# Substitutions in a minibinder against a Fulvivirga DUF4252 protein

The target is a DUF4252 domain-containing protein from Fulvivirga.

Target sequence: MRTLIIAICLFICYQGYTQSETTKKYSKRYEGAFTLFFYNNTLKMLNQENNAEFEALIRDIDKMKFMRINKKENKISDSDYKVMEADYLKEKFEEMMTMRHEGMNVKVLIQEDDGITTGLVLLMNDPESLSILDIKGAVPLNQLANLISKVQNIN

Starting binder sequence: DPEEEKIIAIMSAIDIIILIILAAMTNPKLREKMSKILIEAARLLNKASKEGGENIEELKEKVEEIKEKYKEELKKAQ

In silico complex, binder last:
């Protein structure tokens, strides 16, 4: 009984540290896509040069995933892009920015909890690729802007 | 190691993308200019992630060019 309770607690805790449910869905659907995935402790290990700008940025990132889905290989249509955005909106992401220029479409989606940014998703749609950058961090937006200003003033 | 350098270039592109987004979010005057730079960075990120993509030195150079555009637009807005 205690072993089962411990296993359930570990499973619940593990689930709480993953990317958004929508990003997990598309990661499972497109397993062959180019993927980079980092937890914060892994990001800190990448800072081998002790770069202060890099350190300040990753301090606020809990985990990060980037994936690029090849459209031709996966038969991705324009409607698939729209469905992907709709799935994020159902997960309480809100569109903050959208930009379209010469066949590239970029959407910035933000998830907040009590005025604190908890997630940032960038959807990057070009003729060859549909890409997702999923960033999890529990830092207020104004604090992120202040940290970036400090990093820039160092140099 | 070309694979490691490719990952570093991708991370650098992601870093500047985050900075561009934050600038666009915090200053409405920068939003249009930063949106254009964001498109360039997103194209670069997609190119850098391709198998058999561009030369690593070209990727690094393009990341630095995007960083300079970002810095120039911040300076103008002050």
């Amino acid at each position: 009984m205690r072993t089962l309770i411990i296993a359930i607690c570990l499973f619940i805790c593990y689930q709480g540290y993953t990317q958004s449910e929508t990003t997990k869905k598309y990661s499972k659907r497109y397993e062959g896509a180019f993927t980079l995935f980092f937890y914060n402790n892994t990001l800190k290990m990448l800072n081998q040069e002790n770069n202060a700008e890099f350190e300040a940025l990753i301090r606020d990132i809990d985990k990060m995933k980037f994936m690029r889905i090849n459209k031709k290989e996966n038969k991705i249509s324009d409607s698939d892009y729209k469905v992907m955005e709709a799935d994020y909106l159902k997960e309480k992401f809100e569109e903050m920015m959208t930009m379209r220029h010469e066949g590239m479409n970029v959407k910035v989606l933000i998830q907040e909890d009590d005025g604190i940014t908890t997630g940032l998703v960038l959807l990057m749609n070009d003729p060859e690729s549909l890409s997702i950058l999923d960033i999890k961090g529990a830092v207020p937006l104004n604090q992120l802007a202040n940290l970036i200003s400090k990093v820039q003033n160092i140099n | 190691d070309p694979e490691e350098e490719k990952i570093i270039a991708i991370m650098s592109a992601i870093d500047i993308i985050i900075l561009i987004i934050l600038a666009a979010m915090t200053n409405p005057k920068l939003r249009e200019k930063m949106s254009k730079i964001l498109i360039e960075a997103a194209r670069l990120l997609n190119k850098a992630s391709k198998e058999g993509g561009e030369n690593i030195e070209e990727l690094k150079e393009k990341v630095e060019e995007i960083k300079e555009k970002y810095k120039e637009e911040l300076k103008k807005a002050q």

All structures and changes in binding described here come from computation, not measurement.

## I18N

Substituting asparagine for the binder's I18 lowers predicted affinity. In the first helix, isoleucine rests against target I135, whereas asparagine only grazes M64, L133 and I135. A polar amide is probably a poor match for this hydrophobic patch, and the starting design remains the parent sequence.

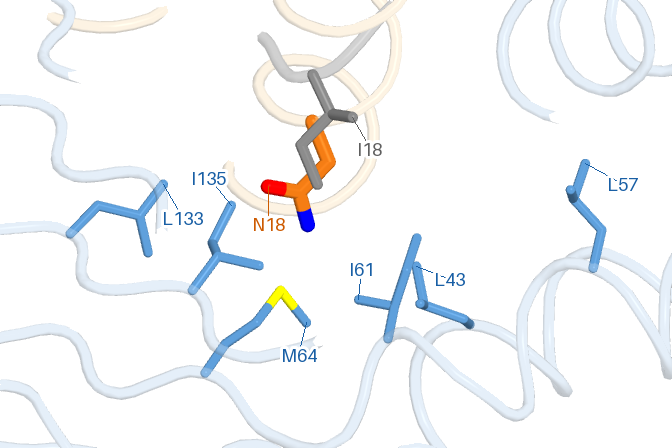
I18N near target M64, L133 and I135, with the old side chain gray, the new one orange and target residues blue. Dashes in these pictures mark polar contacts in a single prediction; only those that persist from model to model count as bonds in the text.

## K6Y, A9L, L22I and K50R

With K6Y, A9L, L22I and K50R, the variant comes out ahead in the prediction and becomes the parent sequence. In the first helix, I22 retains the contact with target L144 and adds I148. Y6 brushes target F34, while position 9 still has no stable partner. In the second helix, R50 preserves the contact with target R68 and the salt bridge to E128, and now also packs against E128. Broader packing may help, but no single substitution can be credited.

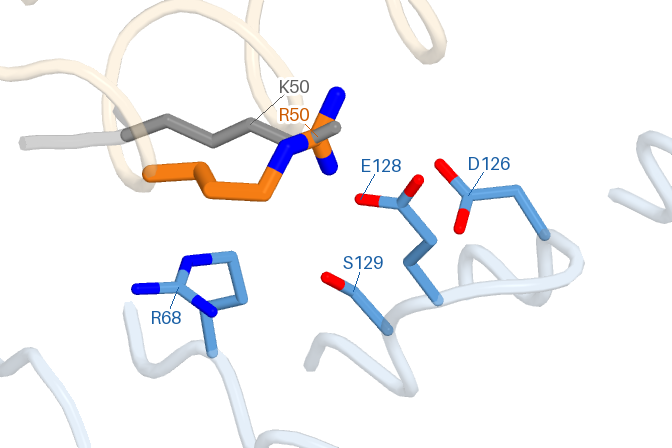
K50R beside target R68, D126, E128 and S129.

## R31V

R31V weakens the modelled interaction and is discarded. Arginine in the binder's second helix donates a hydrogen bond to the backbone of target M96. Valine is short, has no side-chain donor and makes no lasting contact, which plausibly explains the decline.

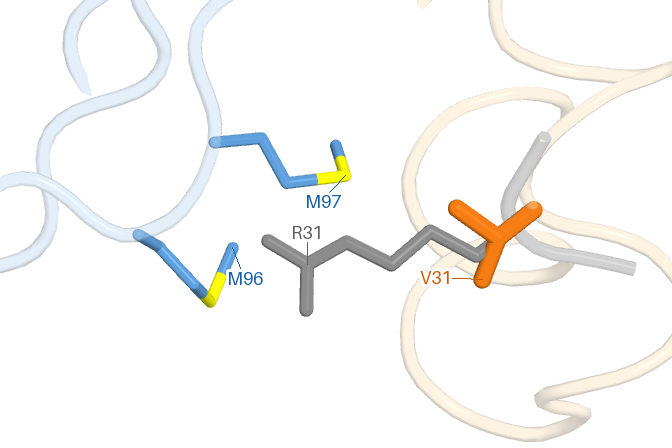
R31V with target M96 and M97.

## L38A

The L38A variant is superior by the score and is carried forward. Leucine in the second helix contacts target M99, V106 and L122, but alanine only skims M99. Meanwhile, binder I18 gains target L133, I21 gains M99 and I22 gains L141, although R43, N46 and R50 lose some packing. Removing bulk may let the first helix settle more closely against the target.

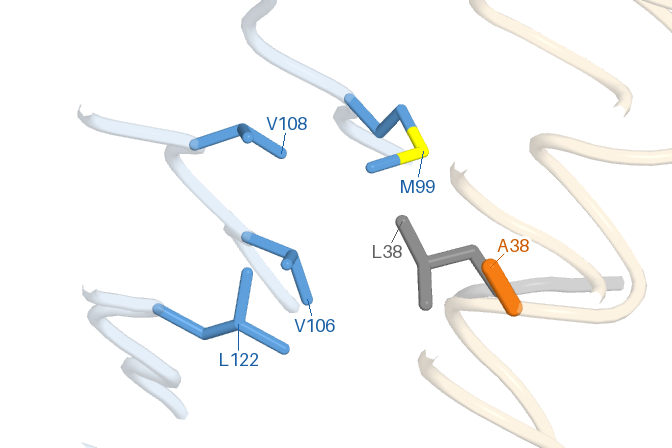
L38A facing target M99, V106, V108 and L122.

## S35E

Predicted affinity is much lower with S35E, so serine stays. Both side chains touch target M99 from the second helix, and glutamate adds a hydrogen bond to the R100 backbone. However, binder I18 loses target L133 and L19 loses E53, while M25 and A38 gain some packing. The larger, charged residue may shift the binder or be costly to shield from water, outweighing its new bond.

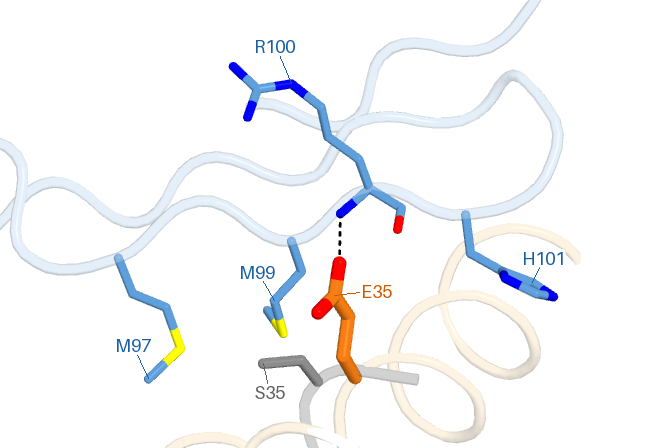
S35E among target M97, M99, R100 and H101.

## I17L, I21T, S49A and L74I

Combining I17L, I21T, S49A and L74I strengthens the modelled interaction, giving a new parent sequence. In the first helix, L17 packs against target L122, which I17 only grazed, while T21 gives up L122 and retains M99 and V108. A49 keeps target F34 and R68 but loses F66 and the serine's hydrogen bond to R68. In the third helix, I74 loses its hold on target Q152 and only brushes I148.

Elsewhere, binder L19 gains target L57, M25 gains M96 and A38 gains M99, while M11 and L45 lose contacts. This may be a favorable repacking, but the individual contributions are unresolved.

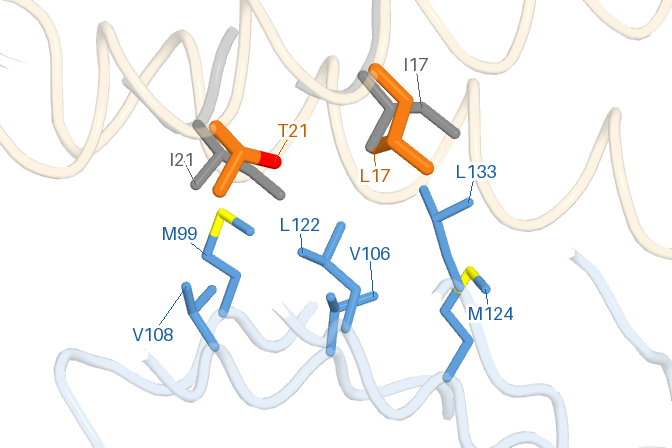
I21T and I17L facing target M99, V108 and L122.

## L19A

L19A comes out behind in the prediction and is not kept. Leucine in the first helix lies against E53 and L57 on a target helix, and alanine reaches neither. Binder D15 also loses target F54, and I18 loses L57 and L133, suggesting that the leucine supports its neighbors' packing.

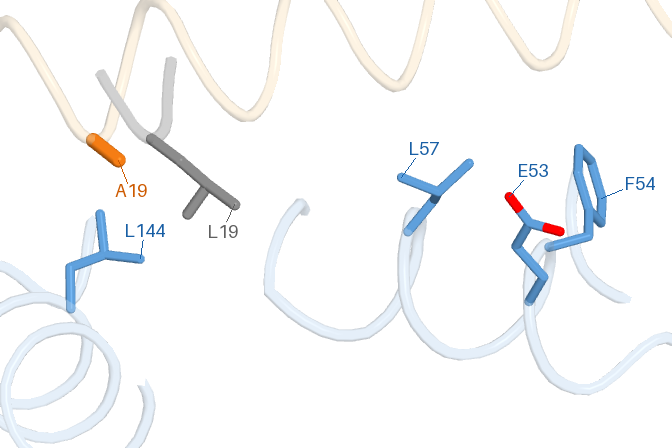
L19A beside target E53, F54 and L57.

## N46F

N46F is far inferior by the score and is rejected. Asparagine in the second helix touches target R68 and hydrogen-bonds to D126 and S131. A phenyl ring cannot form those bonds and may be too large for the site. The variant has no reliable bound structure, so its contacts cannot be assessed.

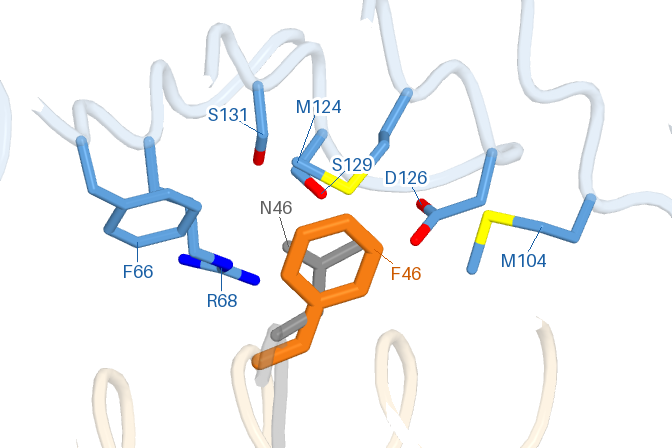
N46F near target R68, D126 and S131.

## S12A, A42M, N46L and A49R

Together, S12A, A42M, N46L and A49R sharply lower predicted affinity, leaving the binding mode uncertain and the parent sequence unchanged. Binder S12 only grazes target E49, but A42 sits against M104 and M124, and A49 against F34 and R68. Enlarging the alanines could crowd the interface, with R49 also bringing positive charge near target R68. Leucine cannot supply N46's hydrogen bonds either. Any of these could contribute.

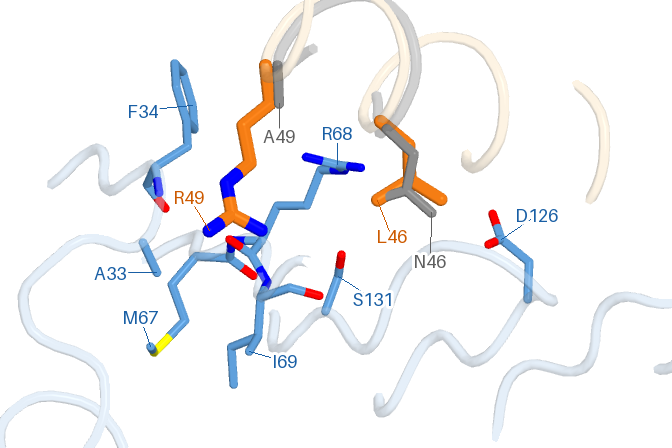
N46L and A49R, overlaid on the parent's pose, near target F34, R68, D126 and S131.

## A42G

A42G leaves predicted affinity about the same, and alanine is retained. Its methyl group projects from the second helix onto target M104 and M124, which glycine scarcely reaches. That packing appears to contribute little.

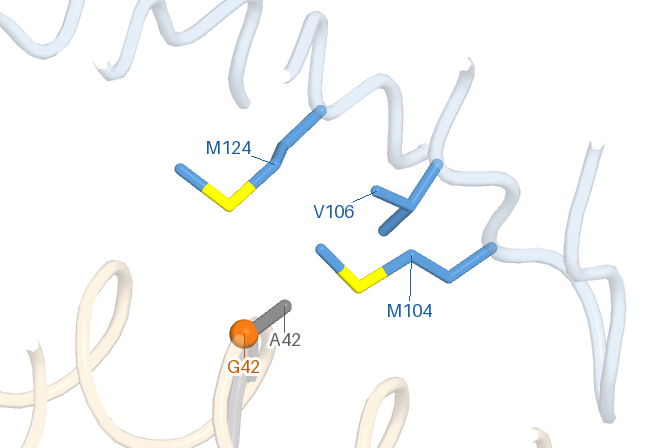
A42G opposite target M104, V106 and M124.

## I39F, L45F, Y70I and Q78A

The variant bearing I39F, L45F, Y70I and Q78A falls far behind in the prediction and is dropped, with no dependable placement on the target. In the parent sequence, I39 nestles among target M99, R100, H101, M104, N105 and V106, and L45 meets F66. Binder Y70 touches target I148, and the terminal Q78 hydrogen-bonds to the S149 backbone. The new rings might crowd the second helix's contact face, but the cause cannot be isolated.

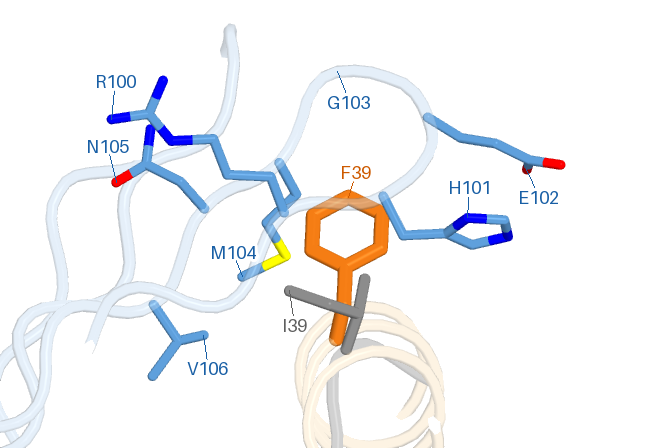
I39F, superimposed on the parent's pose, beside target H101, M104, N105 and V106.

## I14E, L19E, I39V and L45R

The modelled interaction becomes much weaker with I14E, L19E, I39V and L45R, and this variant is also set aside without a trustworthy pose. Charges replace binder I14, which contacts target M64, F66 and L133; L19, which contacts E53 and L57; and L45, which contacts F66. Burying charge is a likely penalty, and E19 could repel target E53. Whether shortening I39 matters is unknown.

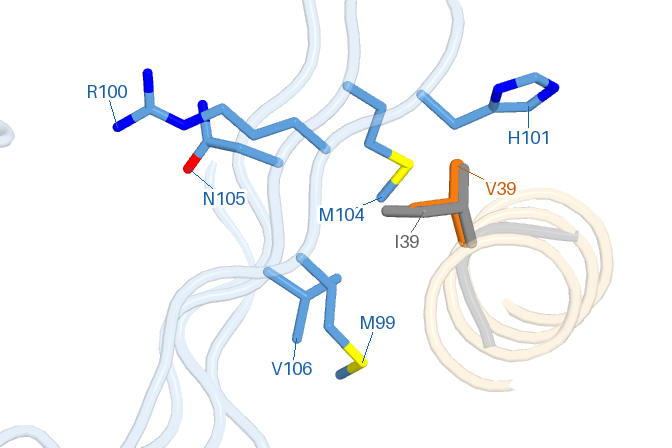
I39V, laid onto the parent's pose, near target M99, H101, M104 and V106.

## R50V

R50V is roughly level with the parent sequence by the score, so arginine remains. Valine still touches target R68 but forfeits the salt bridge to E128. It also removes a positive charge close to R68, so lost attraction and relieved repulsion may cancel.

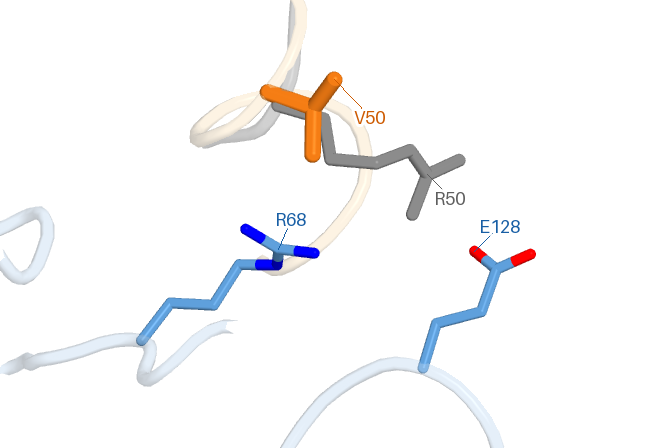
R50V with target R68 and E128.

## E4R, I18V, I22T and I39F

E4R, I18V, I22T and I39F give a far lower predicted affinity and are not adopted. Binder R4 gains a hydrogen bond to the target M45 backbone, where E4 had no steady partner, and F39 keeps the isoleucine's contacts except N105. However, V18 only brushes target L120, L133 and I135, where I18 packed against L57, M64, L133 and I135. T22 retains target L144 but loses L141 and I148. Thinner hydrophobic packing along the first helix is a plausible, unisolated cause.

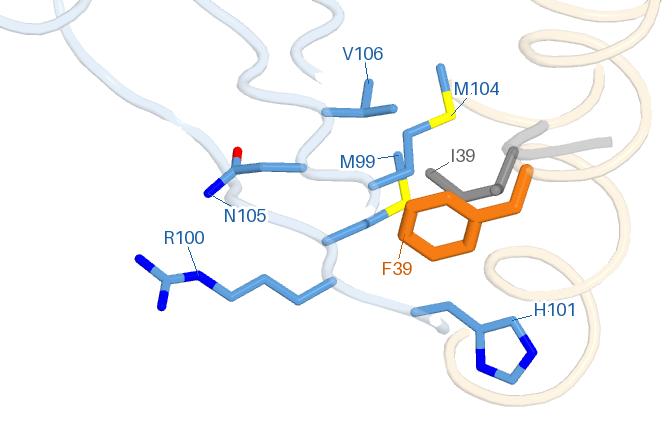
I39F among target M99, R100, H101, M104 and V106.

## I14R

I14R makes the modelled interaction much weaker, and the parent sequence stands. Arginine still touches target M64 and L133 but loses F66, while binder I7, I18 and I39 also shed contacts. This nonpolar part of the target's sheet probably offers little to compensate a charged group.

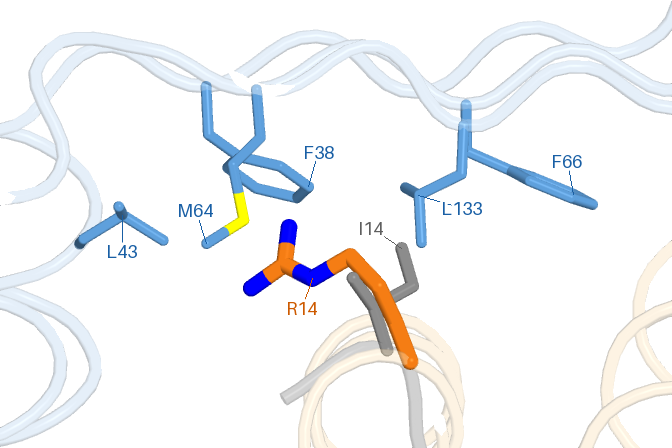
I14R against target M64, F66 and L133.

## D15Y, L17I, L45I and R50W

With D15Y, L17I, L45I and R50W, the variant is markedly inferior by the score and is discarded. Y15 adds target I154 to the aspartate's F54 and L57 contacts, I17 keeps L122, and I45 keeps F66. W50 stays against target R68 without the E128 salt bridge. Binder N46 gains hydrogen bonds, but I7 loses target L36, and I18 loses L57 and L133. These mixed changes do not clearly explain so large a decline.

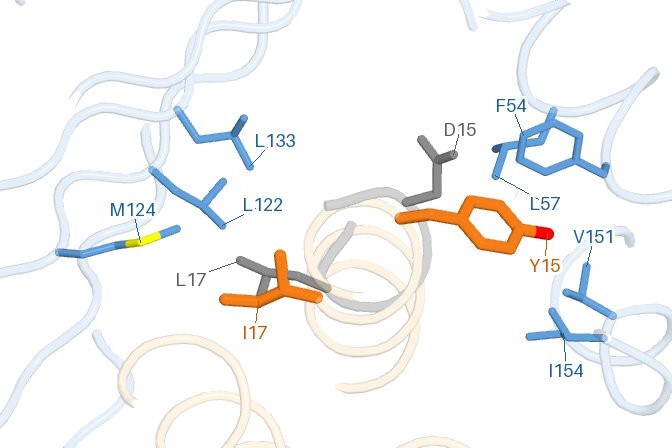
D15Y and L17I near target F54, L57, L122 and I154.

## N46I

Predicted affinity is lower for N46I, so asparagine is kept. Isoleucine packs against target R68 and S131 but cannot replace the hydrogen bonds to D126 and S131, and binder I14 loses target F66. As with phenylalanine, a nonpolar side chain seems ill suited to these polar partners.

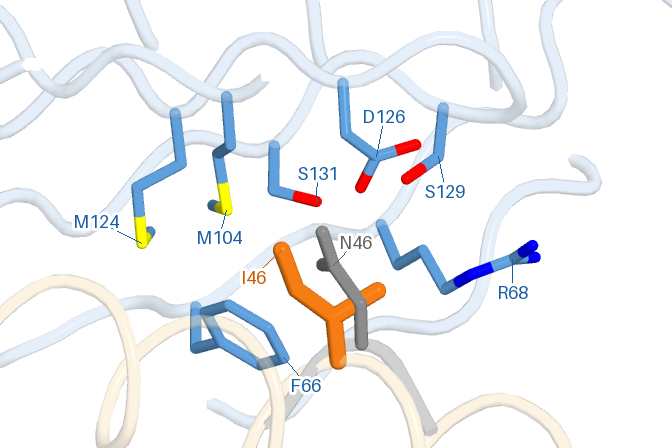
N46I beside target R68, D126 and S131.

## D15M

D15M leaves the modelled interaction essentially unchanged and is not carried forward. Methionine in the first helix retains target F54 and L57 and adds I58 and M64, while binder N46 loses its packing against target R68. The additional hydrophobic contact brings no evident net benefit.

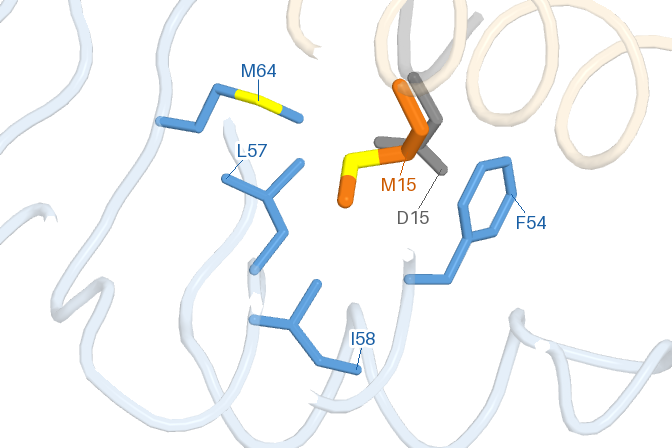
D15M facing target F54, L57, I58 and M64.

## What the target asks of a binder

The best design carries K6Y, A9L, I17L, I21T, L22I, L38A, S49A, K50R and L74I. It comes out far ahead of the starting design in the prediction, with a confidently modelled interface.

Final binder sequence: DPEEEYIILIMSAIDILILITIAAMTNPKLREKMSKIAIEAARLLNKAAREGGENIEELKEKVEEIKEKYKEEIKKAQ

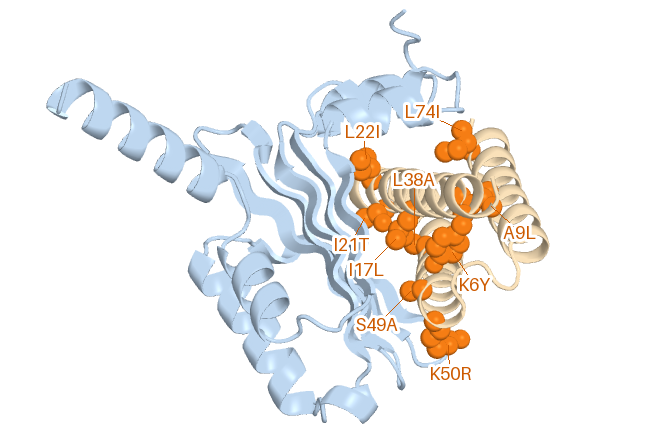
The final complex, with the target pale blue, the binder pale orange and side chains that differ from the start as orange spheres.

Along the binder's first helix, the predictions favor aliphatic side chains: I14 against target M64, F66 and L133, I18 against L57, M64, L133 and I135, and L19 against E53 and L57. Binder L17, I22 and M25 extend this surface toward target L122, L144 and M97, respectively, though their separate contributions are untested.

On the second helix, they favor small residues at 35 and 38, next to target M99, and hydrogen-bonding side chains at 31 and 46, especially asparagine facing target D126 and S131. Binder I39 and R43 engage the region around target H101, but neither is varied alone. Positions 15, 42 and 50 tolerate methionine, glycine and valine, respectively.

The predictions argue against positive charge at 14, a polar amide at 18, truncation at 19, glutamate at 35 and nonpolar replacements at 46. An added contact is not enough by itself: the favored side chains suit their partners' chemistry and appear to leave room for neighboring residues to pack.